# Side-chain replacements in a minibinder against an Asgard methyltransferase domain

The starting design was an 86-residue minibinder that lay against a helix and a neighboring strand of its target, a methyltransferase small domain-containing protein from the Asgard group.

Target sequence: MTGHYFSEHPQSSGKTVLLRTFQLGNHLTFNSQSGVFSWRKIDNGSELLLNNLTLPSKGTVLDLGCGYGFLGIALAKAYPELFFVLTDVNVLAVKLARSNCKLNGVTKNTRVLQGNLYEPVREQKFAAIITNPPLMAGKSVLQSFITGAKQHLLPGAALQLVVPKKKGLLSIQKMLVAVFGSWELVAKGSGFRVLKAINNL

Starting design: MDRDAERFLDVAFELLEQLEEQWEEIDDATLRRVNRLDDRAITALFEDERRRRWKRVEFSRSSGRYVARIYDNGGSRERTIRYRRR

In silico complex, binder last:
């Protein structure tokens, strides 16, 4: 079931939920719906990532695979001087993320785009890329997330991602070395790890 | 990255996984950082923050052989292991 959230038009029961959370000093509210990742609750891995990011002082940040917008919107609220591009292949996720940008008052420094991987941003480079990559999409999709990230980062900018400890961690760590030449553990908790890889030279 | 460099990383990460499983003195060790030095060499850091213990592994392939050098909190402890593909 969870694996199909990576499709453009996943199945949905139509069930909705309103999620409220306090993040980075801000009260946030999210409309969520069956058919998007973690639709019933705020994902623990995403929360770990959110609370352990390092962000640039200026520029545009990509929230890749944004879902209903938790990461990008929480950050846009906390950092009004930065601009956030939120992307997802899932049409329902994009609809929710756009609605949630308005609901949380961050339309001035956000943009939500629908598309696969980096297609909606293929000519743009970012001051940072953040992602909670889709575990169930398979190795090929994960490889594409990581490889494309280097191509879409400004020099010196970083990819920061959250990965569960139990499955896929070592494979992602190897991919990061292969693509970026290095990675660093930034945080761990709740069965997750936050990794950072810098686009050198 | 060419196929020789990719194969080196495959072997390197097999070794890192084995070391993580086998290191009894670092009960809660976490692979904290890996840096690729070139197509045939990496360095890796394992760290147990709670016990303030670490091990650094320099792993390379030279002259057809795989060699790991391991350093720890003593700074001078070096252990060379040879890895052979199974």
């Amino acid at each position: 079931m969870t694996g199909h959230y990576f499709s453009e038009h996943p199945q949905s029961s139509g069930k909705t939920v309103l999620l409220r959370t306090f993040q980075l000093g801000n009260h946030l509210t999210f409309n969520s719906q069956s058919g998007v990742f973690s639709w019933r609750k705020i994902d623990n891995g995403s929360e770990l990532l959110l609370n352990n990011l390092t962000l640039p002082s200026k520029g545009t940040v990509l929230d890749l695979g944004c879902g209903y917008g938790f990461l990008g919107i929480a950050l846009a609220k906390a950092y009004p001087e930065l601009f956030f591009v939120l992307t997802d292949v899932n049409v329902l996720a994009v609809k929710l993320a756009r609605s949630n940008c308005k609901l949380n008052g961050v339309t001035k420094n956000t943009r939500v785009l629908q598309g696969n991987l980096y297609e909606p941003v293929r000519e743009q480079k970012f001051a940072a890329i953040i992602t909670n990559p889709p575990l169930m999409a398979g190795k090929s999709v994960l490889q594409s997330f990581i490889t494309g990230a280097k191509q879409h980062l400004l020099p010196g900018a970083a990819l920061q991602l959250v990965v569960p400890k139990k499955k896929g961690l070592l494979s992602i760590q190897k991919m990061l070395v292969a693509v970026f030449g290095s990675w660093e553990l930034v945080a761990k908790g709740s069965g997750f790890r936050v990794l950072k890889a810098i686009n050198n030279l | 990255m060419d196929r020789d460099a990719e194969r080196f990383l495959d072997v390197a990460f097999e070794l890192l996984e084995q070391l993580e499983e086998q290191w009894e003195e670092i009960d809660d060790a976490t692979l904290r950082r890996v840096n690729r030095l070139d197509d045939r060499a990496i360095t890796a850091l394992f760290e147990d923050e709670r016990r303030r213990r670490w091990k650094r592994v320099e792993f390379s392939r030279s002259s057809g052989r795989y060699v790991a050098r391991i350093y720890d909190n003593g700074g001078s402890r070096e252990r060379t292991i040879r890895y052979r593909r199974r």

The binder's first helix, through Leu9, Asp10, Phe13 and Glu17, covered the target helix from Leu170 to Ala178. Its first strand ran alongside the target's strand, with binder Arg32, Val34 and Arg36 making backbone hydrogen bonds to target Leu185, Trp183 and Gly181, respectively.

All structures and binding outcomes here were predicted, with no affinity measurements behind them. Each trial altered the best design so far, called the reference. Replaced residues always belong to the binder.

## Trial 1: Aspartate in place of Arg61

Arg61, in the third strand, had no lasting contact with the target. Of the two designs, the reference was predicted to be the better binder by far. The variant could not be placed reliably on the target. The charge reversal may have disturbed the binder's own fold, but the contacts offered no explanation.

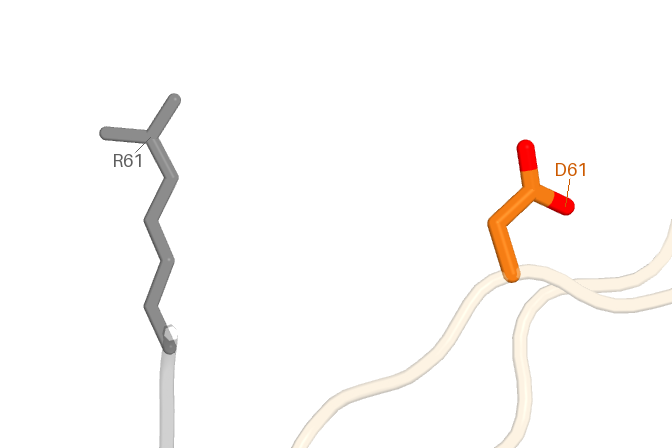
Aspartate in place of Arg61, overlaid on the reference pose with no target residue nearby; close-ups show old side chains in gray, new ones in orange and target residues in blue. Each close-up shows one of several predicted models, with close polar atoms joined by dashes; the text follows the consensus of the predictions, so the two can differ.

## Trial 2: Methionine in place of Val34

Val34 rested against target Val177 and Trp183, in the middle of the paired strand. The replacement was predicted to be highly detrimental to binding, and no dependable pose emerged. Short, β-branched valine suits a strand, and the longer methionine probably fitted this hydrophobic spot poorly.

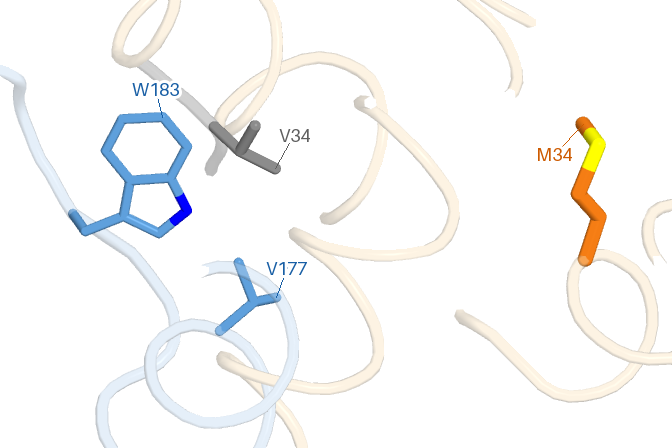
Methionine in place of Val34, overlaid on the reference pose beside target Val177 and Trp183.

## Trial 3: Isoleucine in place of Phe13, leucine in place of Glu17, glycine in place of Arg36

Phe13 lay across target Leu170, Gln173, Lys174 and Val177, while Glu17 touched Leu170. Arg36 met Val177 and paired with Gly181. Predicted binding was greatly diminished, and the variant's position was uncertain. Losing the broad aromatic ring or loosening the strand with glycine could have been responsible; the trial did not separate the replacements.

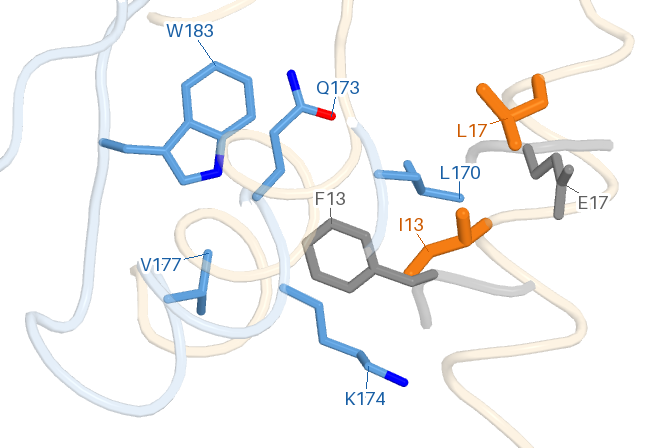
Isoleucine and leucine in place of Phe13 and Glu17, overlaid on the reference pose near target Leu170, Gln173, Lys174 and Val177.

## Trial 4: Valine in place of Asp10, alanine in place of Phe13, asparagine in place of Glu17

Asp10 formed a salt bridge with target Lys174, and Phe13 and Glu17 continued the same helical face toward Leu170. In the model, this form performed far worse than the reference and found no convincing arrangement on the target. Removing a charge pair and much of the packing surface together probably left the helix little grip.

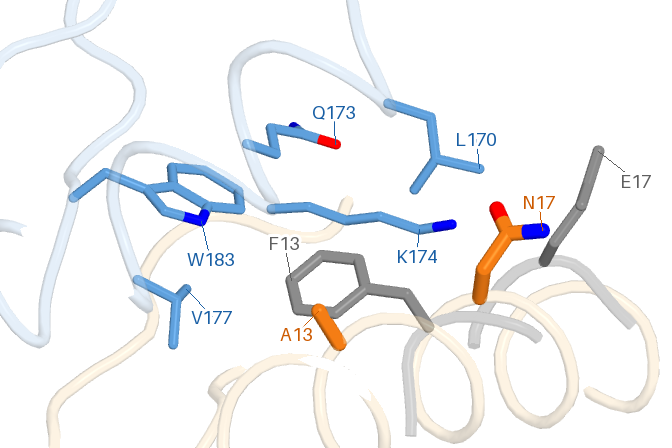
Alanine and asparagine in place of Phe13 and Glu17, near target Leu170, Gln173, Lys174 and Val177.

## Trial 5: Glycine in place of Arg33

Arg33, in the first strand, only grazed target Trp183 and Glu184. With glycine, the binder was predicted to hold the target more firmly, and this variant became the reference. Gly33 made the same marginal contact, so the contacts did not account for the gain.

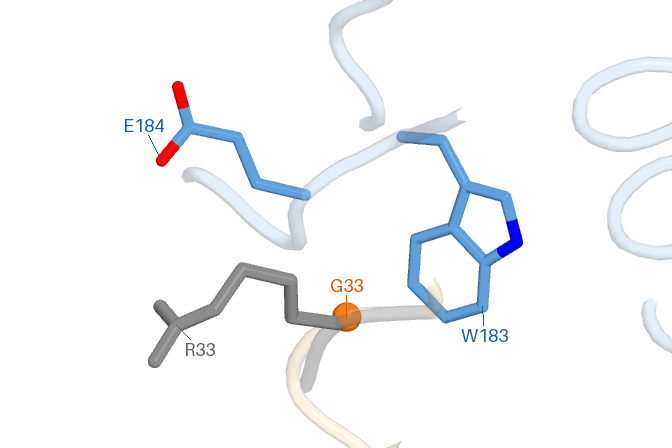
Glycine in place of Arg33, beside target Trp183 and Glu184.

## Trial 6: Alanine in place of Arg86

Arg86, the last residue of the chain, did not engage the target. By the model's reckoning, the variant was about as good a binder as the reference, which was retained. Alanine also stayed clear of the target, suggesting that this terminal side chain mattered little.

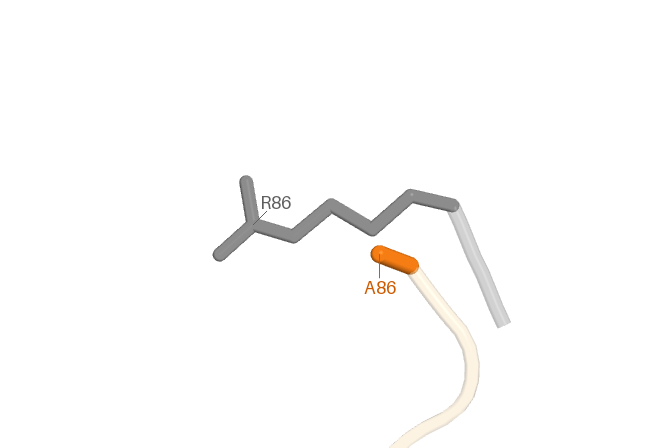
Alanine in place of Arg86, with no target residue nearby.

## Trial 7: Histidine in place of Asp48

Asp48 occupied a loop and made no persistent target contact. Between reference and variant, the prediction strongly favored the reference, and the variant lacked a trustworthy pose. Aspartate often stabilizes turns, so the loop's shape may have suffered, although no lost contact explained the result.

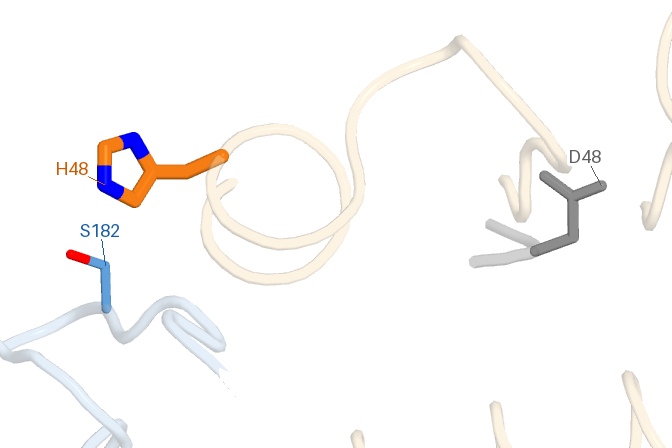
Histidine in place of Asp48, overlaid on the reference pose near target Ser182.

## Trial 8: Serine in place of Asn35, glutamate in place of Asp39, arginine in place of Ile70

Asn35 leaned on target Ser182. Asp39, in a loop, and Ile70, in the fourth strand, had no regular partners on the target. The combination was expected to be severely detrimental to binding, and its placement was unresolved. Exchanging a hydrophobic strand residue for a charged one may have upset the fold, but no replacement was tested alone.

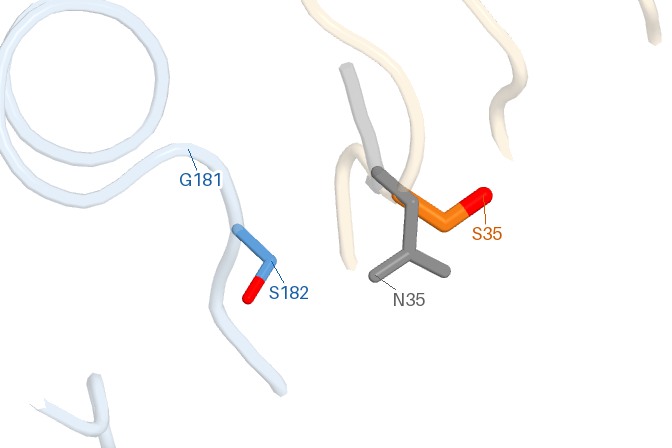
Serine in place of Asn35, overlaid on the reference pose beside target Gly181 and Ser182.

## Trial 9: Threonine in place of Arg77

Arg77 sat in the fifth strand, outside the interface. Predicted binding was essentially preserved, and the reference stood. Threonine, which is generally comfortable in strands, likewise made no sustained target contact.

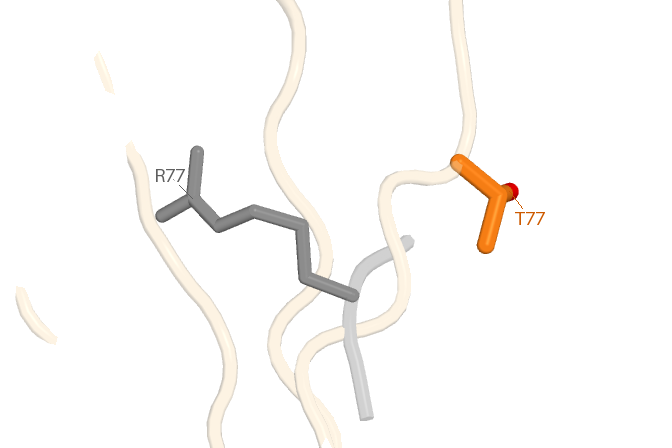
Threonine in place of Arg77, with the old binder overlaid on the new pose and no target residue nearby.

## Trial 10: Methionine in place of Leu9, alanine in place of Leu31, lysine in place of Arg51

In the reference, Leu9 touched target Lys174 and Ala178, and Leu31 lay against Trp183. Arg51, in a loop, had no stable contact. This form performed much worse than the reference in the prediction and could not be positioned with confidence. Altering hydrophobic contacts on both helix and strand was a plausible cause, though the share of each was unknown.

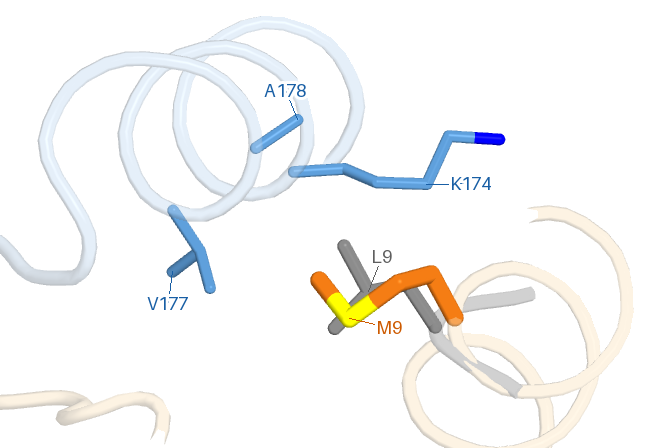
Methionine in place of Leu9, near target Lys174, Val177 and Ala178.

## Trial 11: Phenylalanine in place of Leu31

Leu31 supplied an aliphatic surface for the ring of target Trp183. With phenylalanine, the binder was predicted to hold the target less firmly. Phe31 kept the Trp183 contact and also reached Gln173, so touching more of the target did not help. The site appeared to suit leucine's size and shape better than a rigid ring.

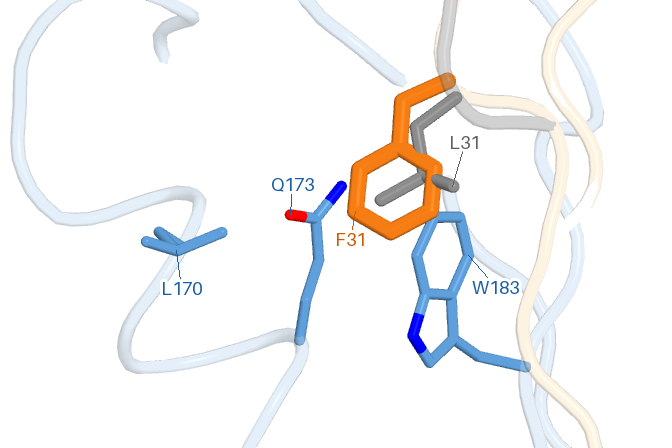
Phenylalanine in place of Leu31, near target Leu170, Gln173 and Trp183.

## Trial 12: Alanine in place of Phe13, glutamine in place of Gly33, leucine in place of Arg36

Phe13 spanned the target helix, Gly33 skimmed Trp183 and Glu184, and Arg36 met Val177 and Gly181. By the model's reckoning, the variant was a far weaker binder than the reference.

Gln33 and Leu36 kept their predecessors' contacts, but Ala13 reached only Leu170, giving up Gln173, Lys174 and Val177. Binder Leu9 also lost Lys174, while binder Glu20 gained a salt bridge with target Arg193. The missing ring was the likeliest cause, consistent with trials 3 and 4, although position 13 was never changed alone.

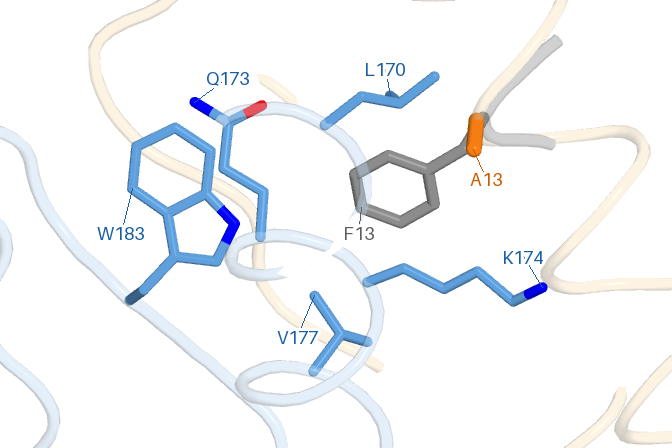
Alanine in place of Phe13, facing target Leu170, Gln173, Lys174 and Val177.

## Trial 13: Proline in place of Asp10, tyrosine in place of Arg32, serine in place of Asn35

Asp10 paired with the charge of target Lys174, Arg32 lay against Leu185 and bonded to its backbone, and Asn35 touched Ser182. Of the two designs, the reference was the better predicted binder by a wide margin.

Tyr32 preserved both interactions with Leu185, whereas Ser35 merely brushed Gly181 and Ser182. Pro10 scarcely reached Lys174, and binder Leu9 lost that residue too. Proline cannot form the salt bridge and tends to distort helices, making it the leading suspect.

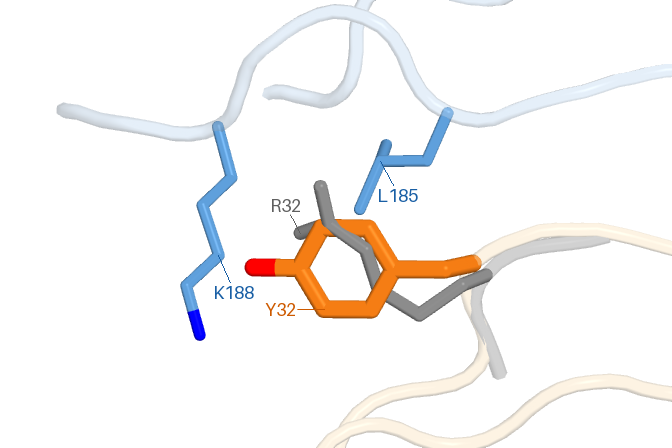
Tyrosine in place of Arg32, near target Leu185 and Lys188.

## Trial 14: Serine in place of Asn35, threonine in place of Ala41, aspartate in place of Gly64

Asn35 contacted target Ser182, while Ala41, in the second strand, and Gly64, in a loop, had no consistent contacts. The set was predicted to be roughly neutral for binding and was not carried forward.

Ser35 again made only glancing contact, Thr41 and Asp64 stayed off the interface, and binder Arg36 gained a hydrogen bond to the backbone of target Val177. Serine's tolerance here suggested that the other replacements drove the losses in trials 8 and 13.

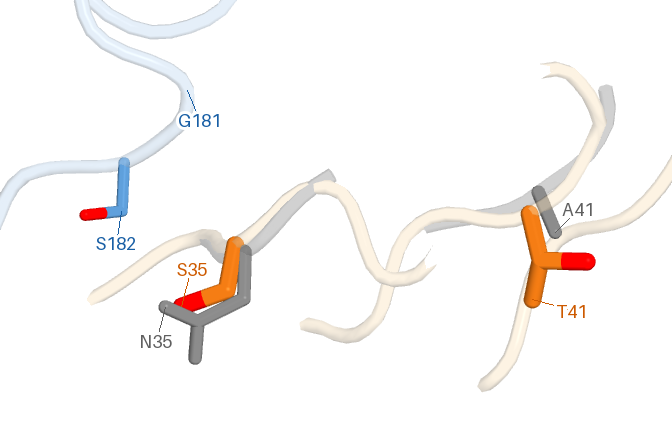
Serine and threonine in place of Asn35 and Ala41, with target Gly181 and Ser182.

## Trial 15: Isoleucine in place of Leu15, methionine in place of Asp27, aspartate in place of Glu49

Leu15 and Asp27, in the first helix, did not engage the target. Glu49, in a loop, rested against target Lys188. Predicted binding was enhanced, and the variant became the reference.

Ile15 and Met27 remained off the interface, while Asp49 formed a salt bridge with Lys188. The shorter side chain may have positioned its carboxylate better, but the gain could be credited only to the replacements together.

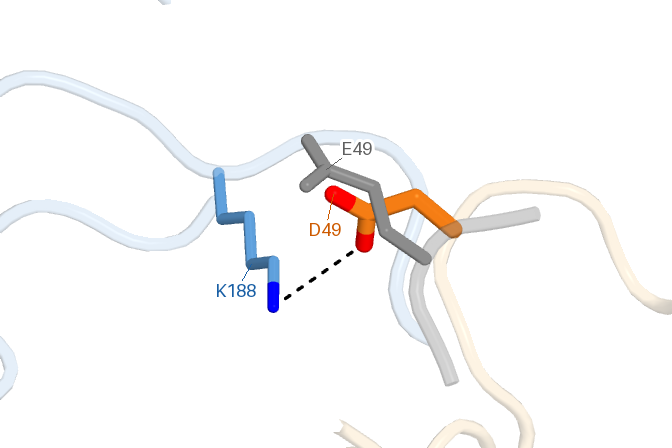
Aspartate in place of Glu49, beside target Lys188.

## The resulting design

The best design overall carried Gly33 from trial 5 and Ile15, Met27 and Asp49 from trial 15.

Final sequence: MDRDAERFLDVAFEILEQLEEQWEEIMDATLRGVNRLDDRAITALFEDDRRRRWKRVEFSRSSGRYVARIYDNGGSRERTIRYRRR

It was predicted to bind better than the starting design, with a confidently modelled interface that also included a salt bridge from binder Glu24 to target Lys165.

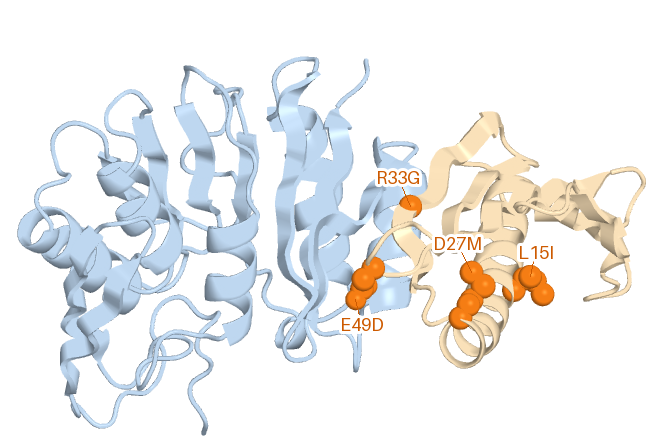
The whole final complex, with the target in pale blue, the binder in pale orange and side chains that differ from the start as orange spheres.

## What the target asked of a binder

The predictions favored a hydrophobic center covering target Leu170, Val177, Ala178 and Trp183, held in register by backbone pairing at binder positions 32, 34 and 36. Single replacements supported compact valine at binder position 34 and leucine at 31. Combined replacements pointed, less directly, to a broad aromatic ring at 13. Around this center, the favored design placed acidic residues at 10, 24 and 49 opposite target Lys174, Lys165 and Lys188, and did better with glycine than arginine at 33.

The predictions argued against extra bulk at 31 or 34 and, more tentatively, against a smaller residue at 13 or proline at 10. Positions 77 and 86 tolerated the replacements tried, but aspartate at 61 and histidine at 48 did not suit the design, so a residue without target contacts was not necessarily free to change.